Mutating a nanobody against a Thermosipho ParB/Sulfiredoxin protein

The target is a ParB/Sulfiredoxin domain-containing protein from Thermosipho.

Target sequence, possibly a single domain: MPSQLYISKEKLKNVMRLIKYKGLNNLEPIPIKKINNIIFYTDGHTRAFALWKLGFKKIKVEWETEELDWELYLICIDWCKNKNISNISHLKIISHSQYKKWWIKKCEDMHKLLYPSPR

Starting nanobody, numbered sequentially along the chain: QVQLVESGGGMVQPGGSLRLSCAASGFTFSSFVMSWVRRAPGKGPEWVSTIPVRVNYTSYADSVKGRFTISRDNAKNTLYLQMNSLKPEDTALYYCTAKTRIRGAPRYRVRRYWGQGTQVTVSS

Predicted starting complex, target first:
């Protein structure tokens, strides 16, 4: 299950170039978490997308070890569900400027609702 | 020293109601995002509800929507969970948890504190 809505075209190009130059053995496992019986990516969406695009049916994963903002991730998963995104192949590729405007900004705005800056 | 102390658990029949409280001390309560998490016997933790620092953005697990209401009283440093229409499946140890972001940390890292829990048992 993805926890983001988009793939940056520029990040994807960089990941594809790295795979071509250094091969698959240098890719770190993709971190996952399980909450409320949902298994989801905590990071590495661009790597997972690249591997899917190259025809891989299985990917190396590892359990997330960092204490992350899990409630924020659950919100992000709900955004994905509302757009009918349930696997990595459903993610849209957009320009990096759109990725910042549409994804990074959306996450920052939600984070500010949870943790307002001091006045 | 951070403390989170849950209370208000007990035994109740199906269809009944309980109100859980979580008394907080040792941190600026109004600056923390507060959540309820429950653990049923033999199960892993299940997120129940979250109330953010800013008002009017509460969230609930699908299993409890429409039955449970999270609230907070910043003047009393107390978090609440009103539980109505209780089911046997709601039987669990209910934990209060508080989180705040780690300033400057990547990947949305947080500092999180946990209470010791209060038992809710729903049976006839």
């Amino acid at each position: 299950m993805p926890s983001q809505l988009y793939i940056s075209k520029e990040k994807l190009k960089n990941v594809m170039r790295l795979i071509k130059y250094k091969g698959l053995n240098n890719l770190e496992p993709i971190p996952i978490k399980k909450i409320n019986n949902i298994i989801f990516y905590t990071d590495g969406h661009t790597r997972a997308f690249a591997l899917w695009k190259l025809g891989f049916k299985k990917i190396k994963v590892e359990w997330e070890t960092e204490e992350l903002d899990w409630e924020l991730y659950l919100i992000c998963i709900d955004w994905c569900k509302n757009k009918n995104i349930s696997n990595i192949s459903h993610l849209k590729i957009i320009s990096h400027s759109q990725y910042k405007k549409w994804w990074i900004k959306k996450c920052e705005d939600m984070h500010k609702l949870l943790y307002p800056s001091p006045r | 020293q951070v403390q989170l102390v849950e209370s208000g658990g007990g035994m109740v029949q199906p269809g009944g109601s309980l109100r859980l409280s979580c008394a907080a001390s040792g941190f600026t309560f109004s600056s923390f995002v507060m959540s309820w998490v429950r653990r049923a016997p033999g199960k892993g933790p299940e997120w129940v509800s979250t109330i953010p620092v800013r008002v009017n953005y509460t969230s609930y697990a699908d299993s409890v929507k429409g039955r449970f209401t999270i609230s907070r009283d910043n003047a009393k440093n107390t978090l609440y969970l009103q539980m109505n229409s209780l089911k046997p499946e709601d039987t669990a140890l209910y934990y209060c948890t508080a989180k705040t972001r780690i300033r400057g940390a990547p990947r949305y890292r947080v500092r999180r504190y946990w209470g010791q829990g209060t038992q809710v048992t729903v049976s006839s």

All structures and binding effects here come from computer predictions rather than measurements.

Is V33S likely to strengthen binding? Prediction: no, it is probably neutral, so the starting design remains the current lead. Val33 in the binder's CDR1 rests against target Leu114 and Tyr115, while serine makes no lasting contact. That hydrophobic touch seems dispensable.

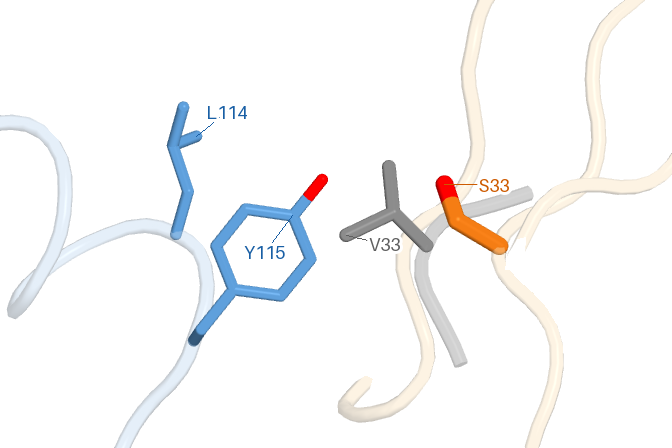
V33S, with the old side chain in gray, the new one in orange, and target Leu114 and Tyr115 in blue. Here and below, any dashes link polar atoms that lie close in one sampled model; the text counts only contacts that most of the models share.

Is V55G a gain, a loss or a wash? Prediction: a gain, and this mutant becomes the current lead. Neither valine nor glycine at this CDR2 position steadily touches the target. Elsewhere, binder Ser35 fits more closely against target Glu71, and binder Val110 reaches target Leu68. Glycine's flexibility may help indirectly.

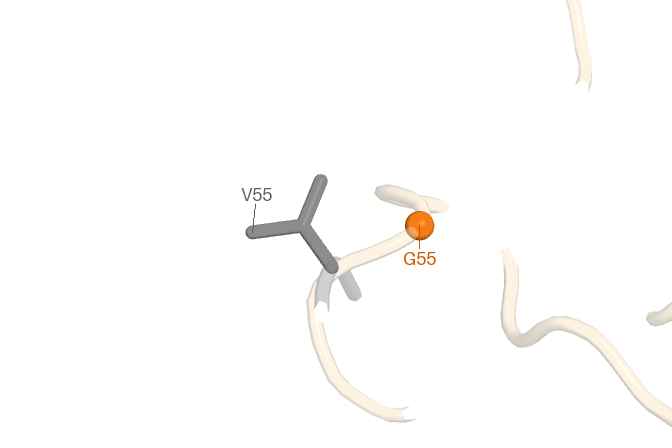
V55G, with no target residue close enough to draw.

What happens to affinity when K99E and Y108L enter CDR3 together? Prediction: it falls sharply, and both are dropped. Binder Lys99 forms salt bridges with target Asp69 and Glu71, while binder Tyr108 lies against target Leu72 and His111. The mutant cannot be placed reliably. Glutamate could be repelled by those acids, but neither mutation is tested alone.

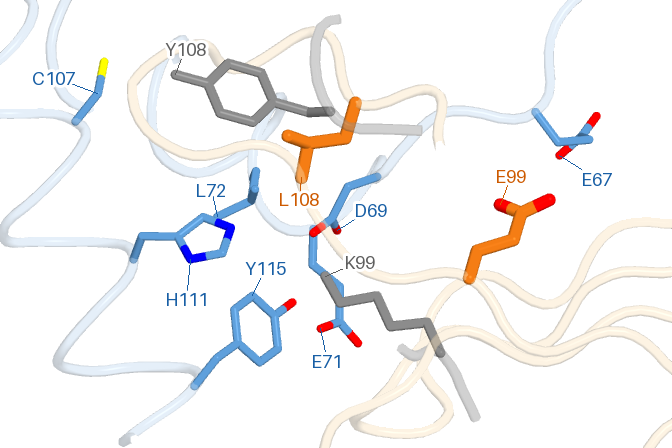
K99E and Y108L near target Asp69, Glu71, Leu72 and His111.

Does V110L make a better or a worse binder? Prediction: a far worse one, so the lead stands. Val110 in CDR3 makes a backbone hydrogen bond with target Glu67 and nestles against Glu67, Leu68 and Asp69. With leucine, no dependable binding mode emerges. A compact, beta-branched residue may suit this backbone pairing better.

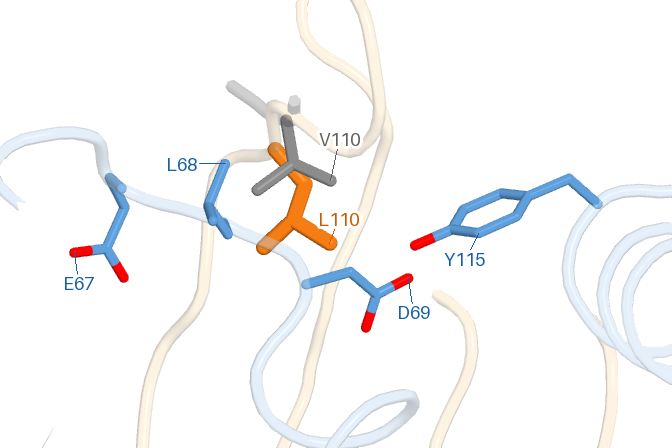
V110L beside target Glu67, Leu68, Asp69 and Tyr115.

Does combining P52A and K99N sacrifice binding strength? Prediction: no, strength improves, and both join the lead. In CDR2, Ala52 keeps proline's contact with target Leu114. Binder Asn99 gives up lysine's salt bridges and only grazes target Glu71 and Tyr115. Meanwhile, binder Tyr57 meets target Ile75, and binder Arg112 trades packing against target Glu67 for a hydrogen bond to the Leu68 backbone. The interface may settle more comfortably, though neither mutation can be credited alone.

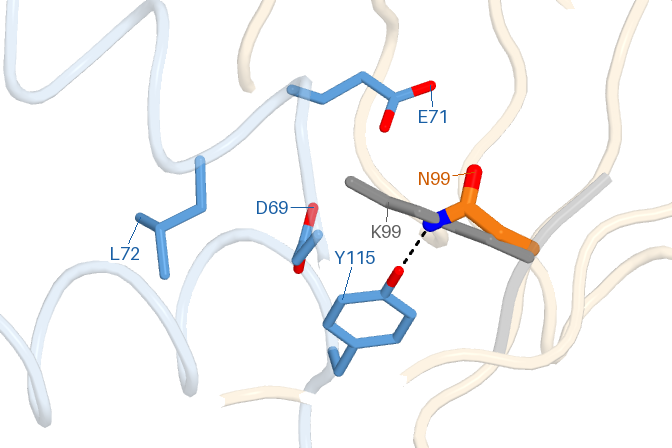
K99N among target Asp69, Glu71, Leu72 and Tyr115.

Is the V110K mutant a better binder than the current lead? Prediction: no, it is much poorer, and valine stays. Lysine keeps the backbone bond to target Glu67, adds a salt bridge to Asp69 and hydrogen bonds to Tyr115, but loses valine's snug fit against Glu67 and Leu68. As with leucine, a longer side chain appears unsuitable.

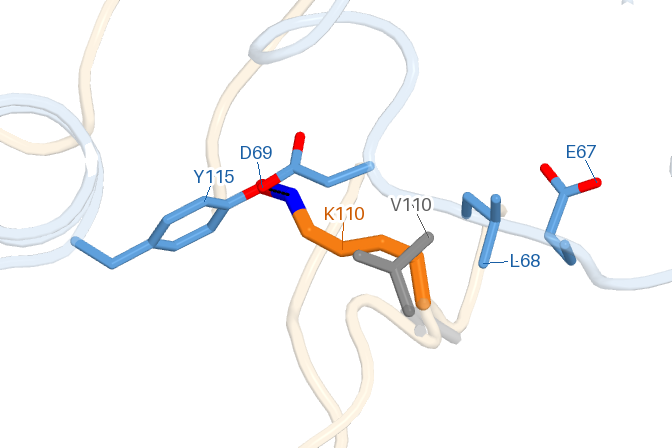
V110K with target Glu67, Leu68, Asp69 and Tyr115.

Is S35R likely to tighten binding? Prediction: no, it probably weakens it greatly, and the lead is unchanged. Ser35 in CDR1 hydrogen bonds to target Glu71, whereas the mutant finds no convincing position on the target. Arginine's charge complements glutamate, but its bulk probably does not fit.

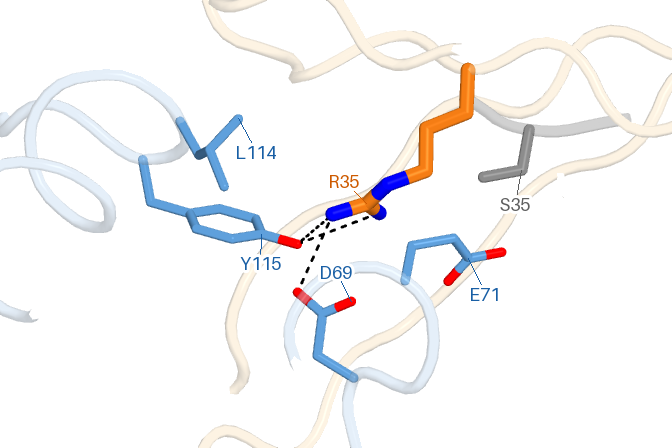
S35R near target Asp69, Glu71, Leu114 and Tyr115.

T50G with R107Y: gain, loss or wash? Prediction: a large loss, so neither is kept. Thr50 in CDR2 touches target Glu71, and Arg107 in CDR3 forms salt bridges with target Asp43 and Glu64. The mutant's contacts are uncertain. Losing threonine's packing, arginine's charge or both could be responsible.

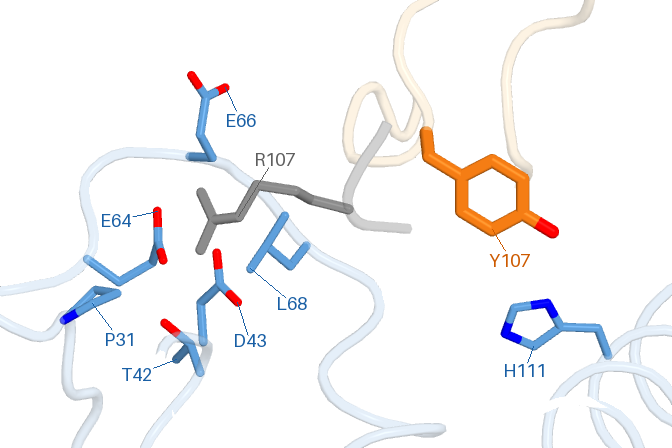
R107Y laid onto the earlier design's pose, near target Asp43, Glu64 and Leu68.

What happens to affinity with Y108L and R109K? Prediction: it holds about steady, and the lead stays as it is. Binder Leu108 retains the backbone bond to target Asp69 but loses tyrosine's contacts with Leu72 and His111. Next door, binder Lys109 preserves the salt bridge to target Glu66. This tolerance for leucine hints that K99E drove the earlier loss, although the backgrounds differ.

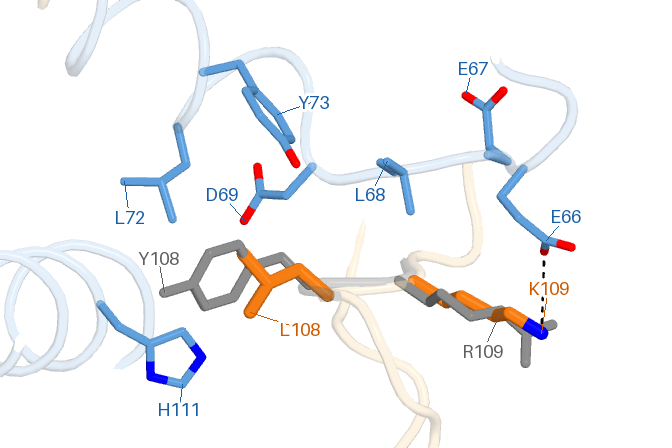
Y108L and R109K beside target Glu66, Asp69, Leu72 and His111.

Does R109D turn the lead into a better or a worse binder? Prediction: a much worse one, and it is discarded. Binder Arg109 pairs with target Glu66, and with aspartate no trustworthy complex emerges. Since lysine is tolerated in the previous mutant, reversing the charge is the likely problem.

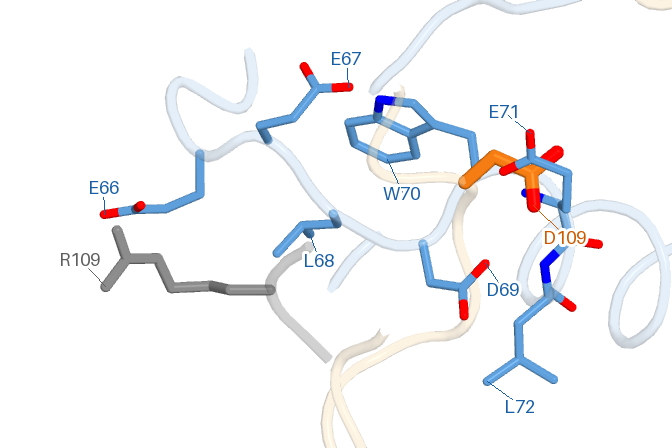
R109D laid onto the earlier design's pose, near target Glu66, Glu67 and Asp69.

Does R107G sacrifice binding strength? Prediction: yes, a great deal, so arginine stays. Glycine removes the side chain that bridges target Asp43 and Glu64 and leans on Leu68, and the mutant's placement becomes uncertain. Changed alone this time, binder Arg107 looks like an anchor.

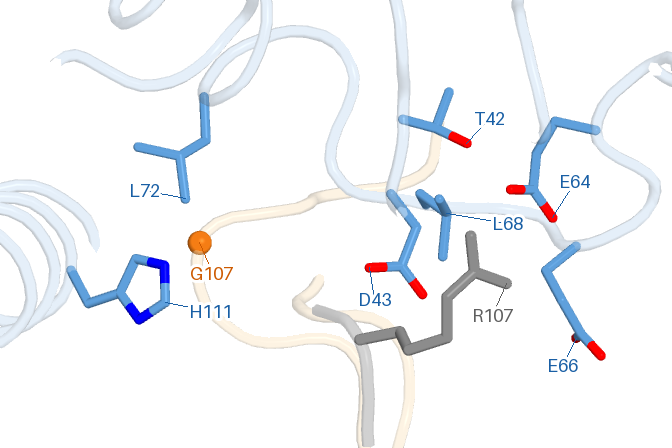
R107G laid onto the earlier design's pose, near target Asp43, Glu64 and Leu68.

Is the mutant carrying Y57P and Y108I better than the current lead? Prediction: no, it is far poorer and is set aside. Tyr57 in CDR2 covers target Ile75, Met110 and Leu113, while binder Tyr108 touches target Leu72 and His111. The new contacts cannot be assigned reliably. Both aromatic rings disappear and proline may distort the loop, so the cause remains open.

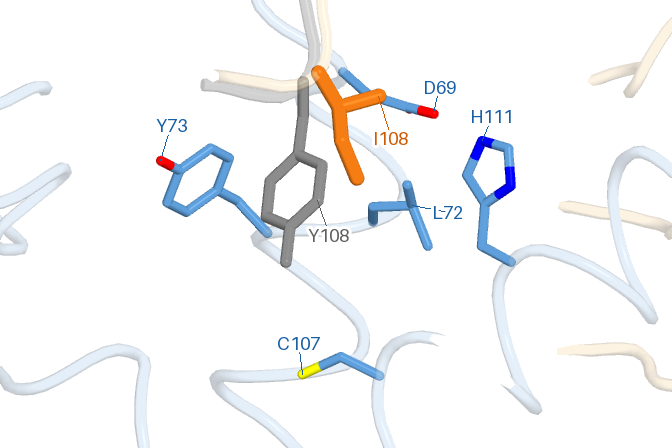
Y108I with target Asp69, Leu72 and His111.

Are V53I and R54K likely to strengthen binding? Prediction: no, they are probably neutral, and neither is carried forward. In CDR2, Ile53 loses valine's packing against target Leu114 but keeps the backbone bond to it, along with the Tyr115 and Pro116 contacts. Binder Lys54 touches target Pro116, as arginine does. Similar chemistry seems to do a similar job.

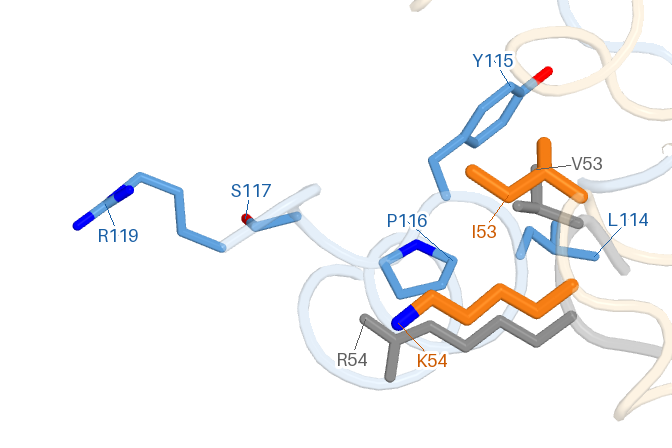
V53I and R54K beside target Leu114, Tyr115, Pro116 and Arg119.

A52L plus V110Y: gain, loss or wash? Prediction: a heavy loss, leaving the lead in place. Binder Ala52 sits against target Leu114, and binder Val110 lies along target Glu67 to Asp69. With both enlarged, no clear binding mode remains. Crowding would fit the other results at position 110, though Leu52 may contribute.

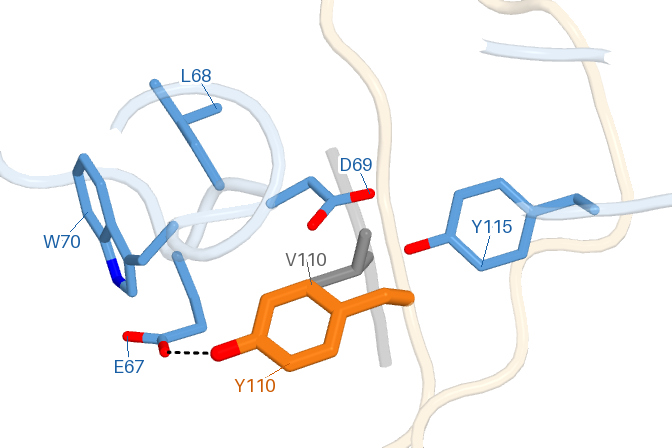
V110Y near target Glu67, Leu68, Asp69 and Trp70.

What happens to affinity when R101I is introduced? Prediction: it rises, and this mutant becomes the current lead. Arg101 in CDR3 touches target Tyr115, while isoleucine meets both His111 and Tyr115. A hydrophobic side chain may suit those rings better. Binder Arg103 and Arg107 also gain salt bridges to target Glu66, although binder Val110 loses touch with target Leu68.

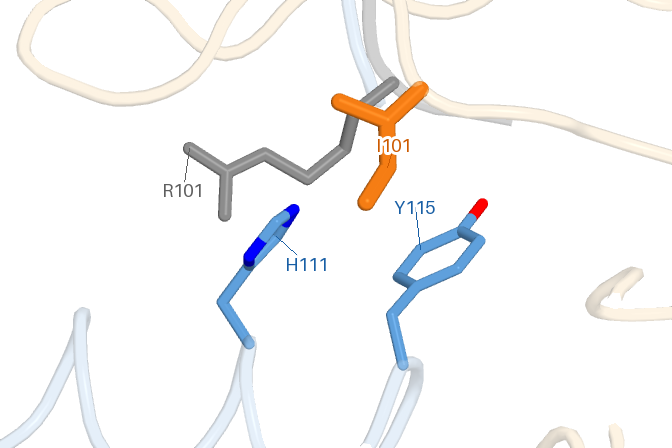
R101I beside target His111 and Tyr115.

Do N99Y and V110K make a better or a worse binder? Prediction: a far worse one, and both are dropped. In the current lead, Asn99 hydrogen bonds to target Glu71; tyrosine instead presses against Leu68, Asp69 and Tyr115. Binder Lys110 pairs with target Glu66 but loses the backbone bond to Glu67. Binder Arg103 and Arg107 also lose their respective bridges to target Glu66 and Glu64. V110K fares badly alone, so tyrosine's share is unclear.

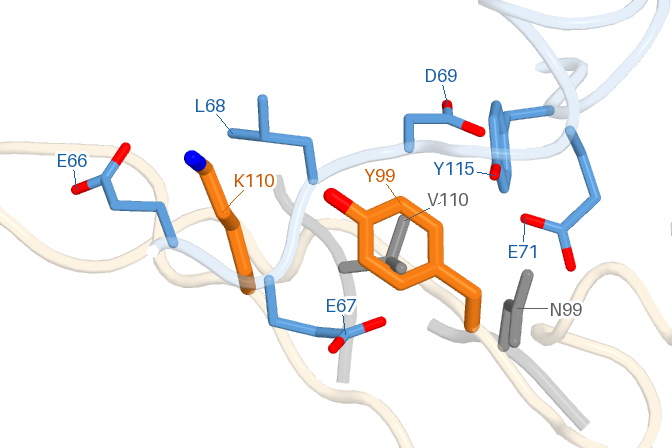
N99Y and V110K among target Glu66, Glu67, Asp69, Glu71 and Tyr115.

The best design overall carries P52A, V55G, K99N and R101I, and is predicted to bind far better than the start, with a confidently modelled interface.

Its sequence: QVQLVESGGGMVQPGGSLRLSCAASGFTFSSFVMSWVRRAPGKGPEWVSTIAVRGNYTSYADSVKGRFTISRDNAKNTLYLQMNSLKPEDTALYYCTANTIIRGAPRYRVRRYWGQGTQVTVSS

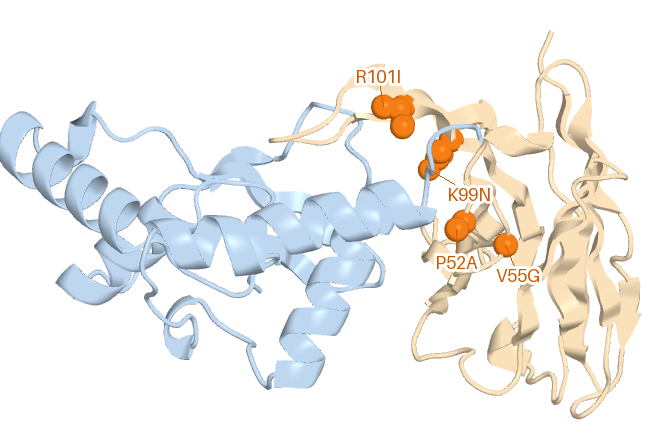
The whole final complex, with the target in pale blue, the binder in pale orange, and side chains that differ from the start as orange spheres.

The predictions favor a positively charged CDR3 along the target's acidic stretch from Glu64 to Glu71. Binder Arg107 and a basic residue at 109 have the clearest support, while Arg103 and Arg112 add salt bridges in the final model. Binder positions 108 and 110 pair with the target's backbone, and valine beats every replacement tried at 110. Positive charge is not needed everywhere: binder Ser35 and Asn99 meet target Glu71 with small, neutral hydrogen-bonding groups.

Against the greasier surface around target Met110 to Pro116, the favored binder presents Ala52, Val53, Tyr57 and Ile101, with flexible Gly55 nearby. The predictions argue against bulk at binder positions 35 and 110, stripping away Arg107, and placing an acid opposite the target's acidic stretch.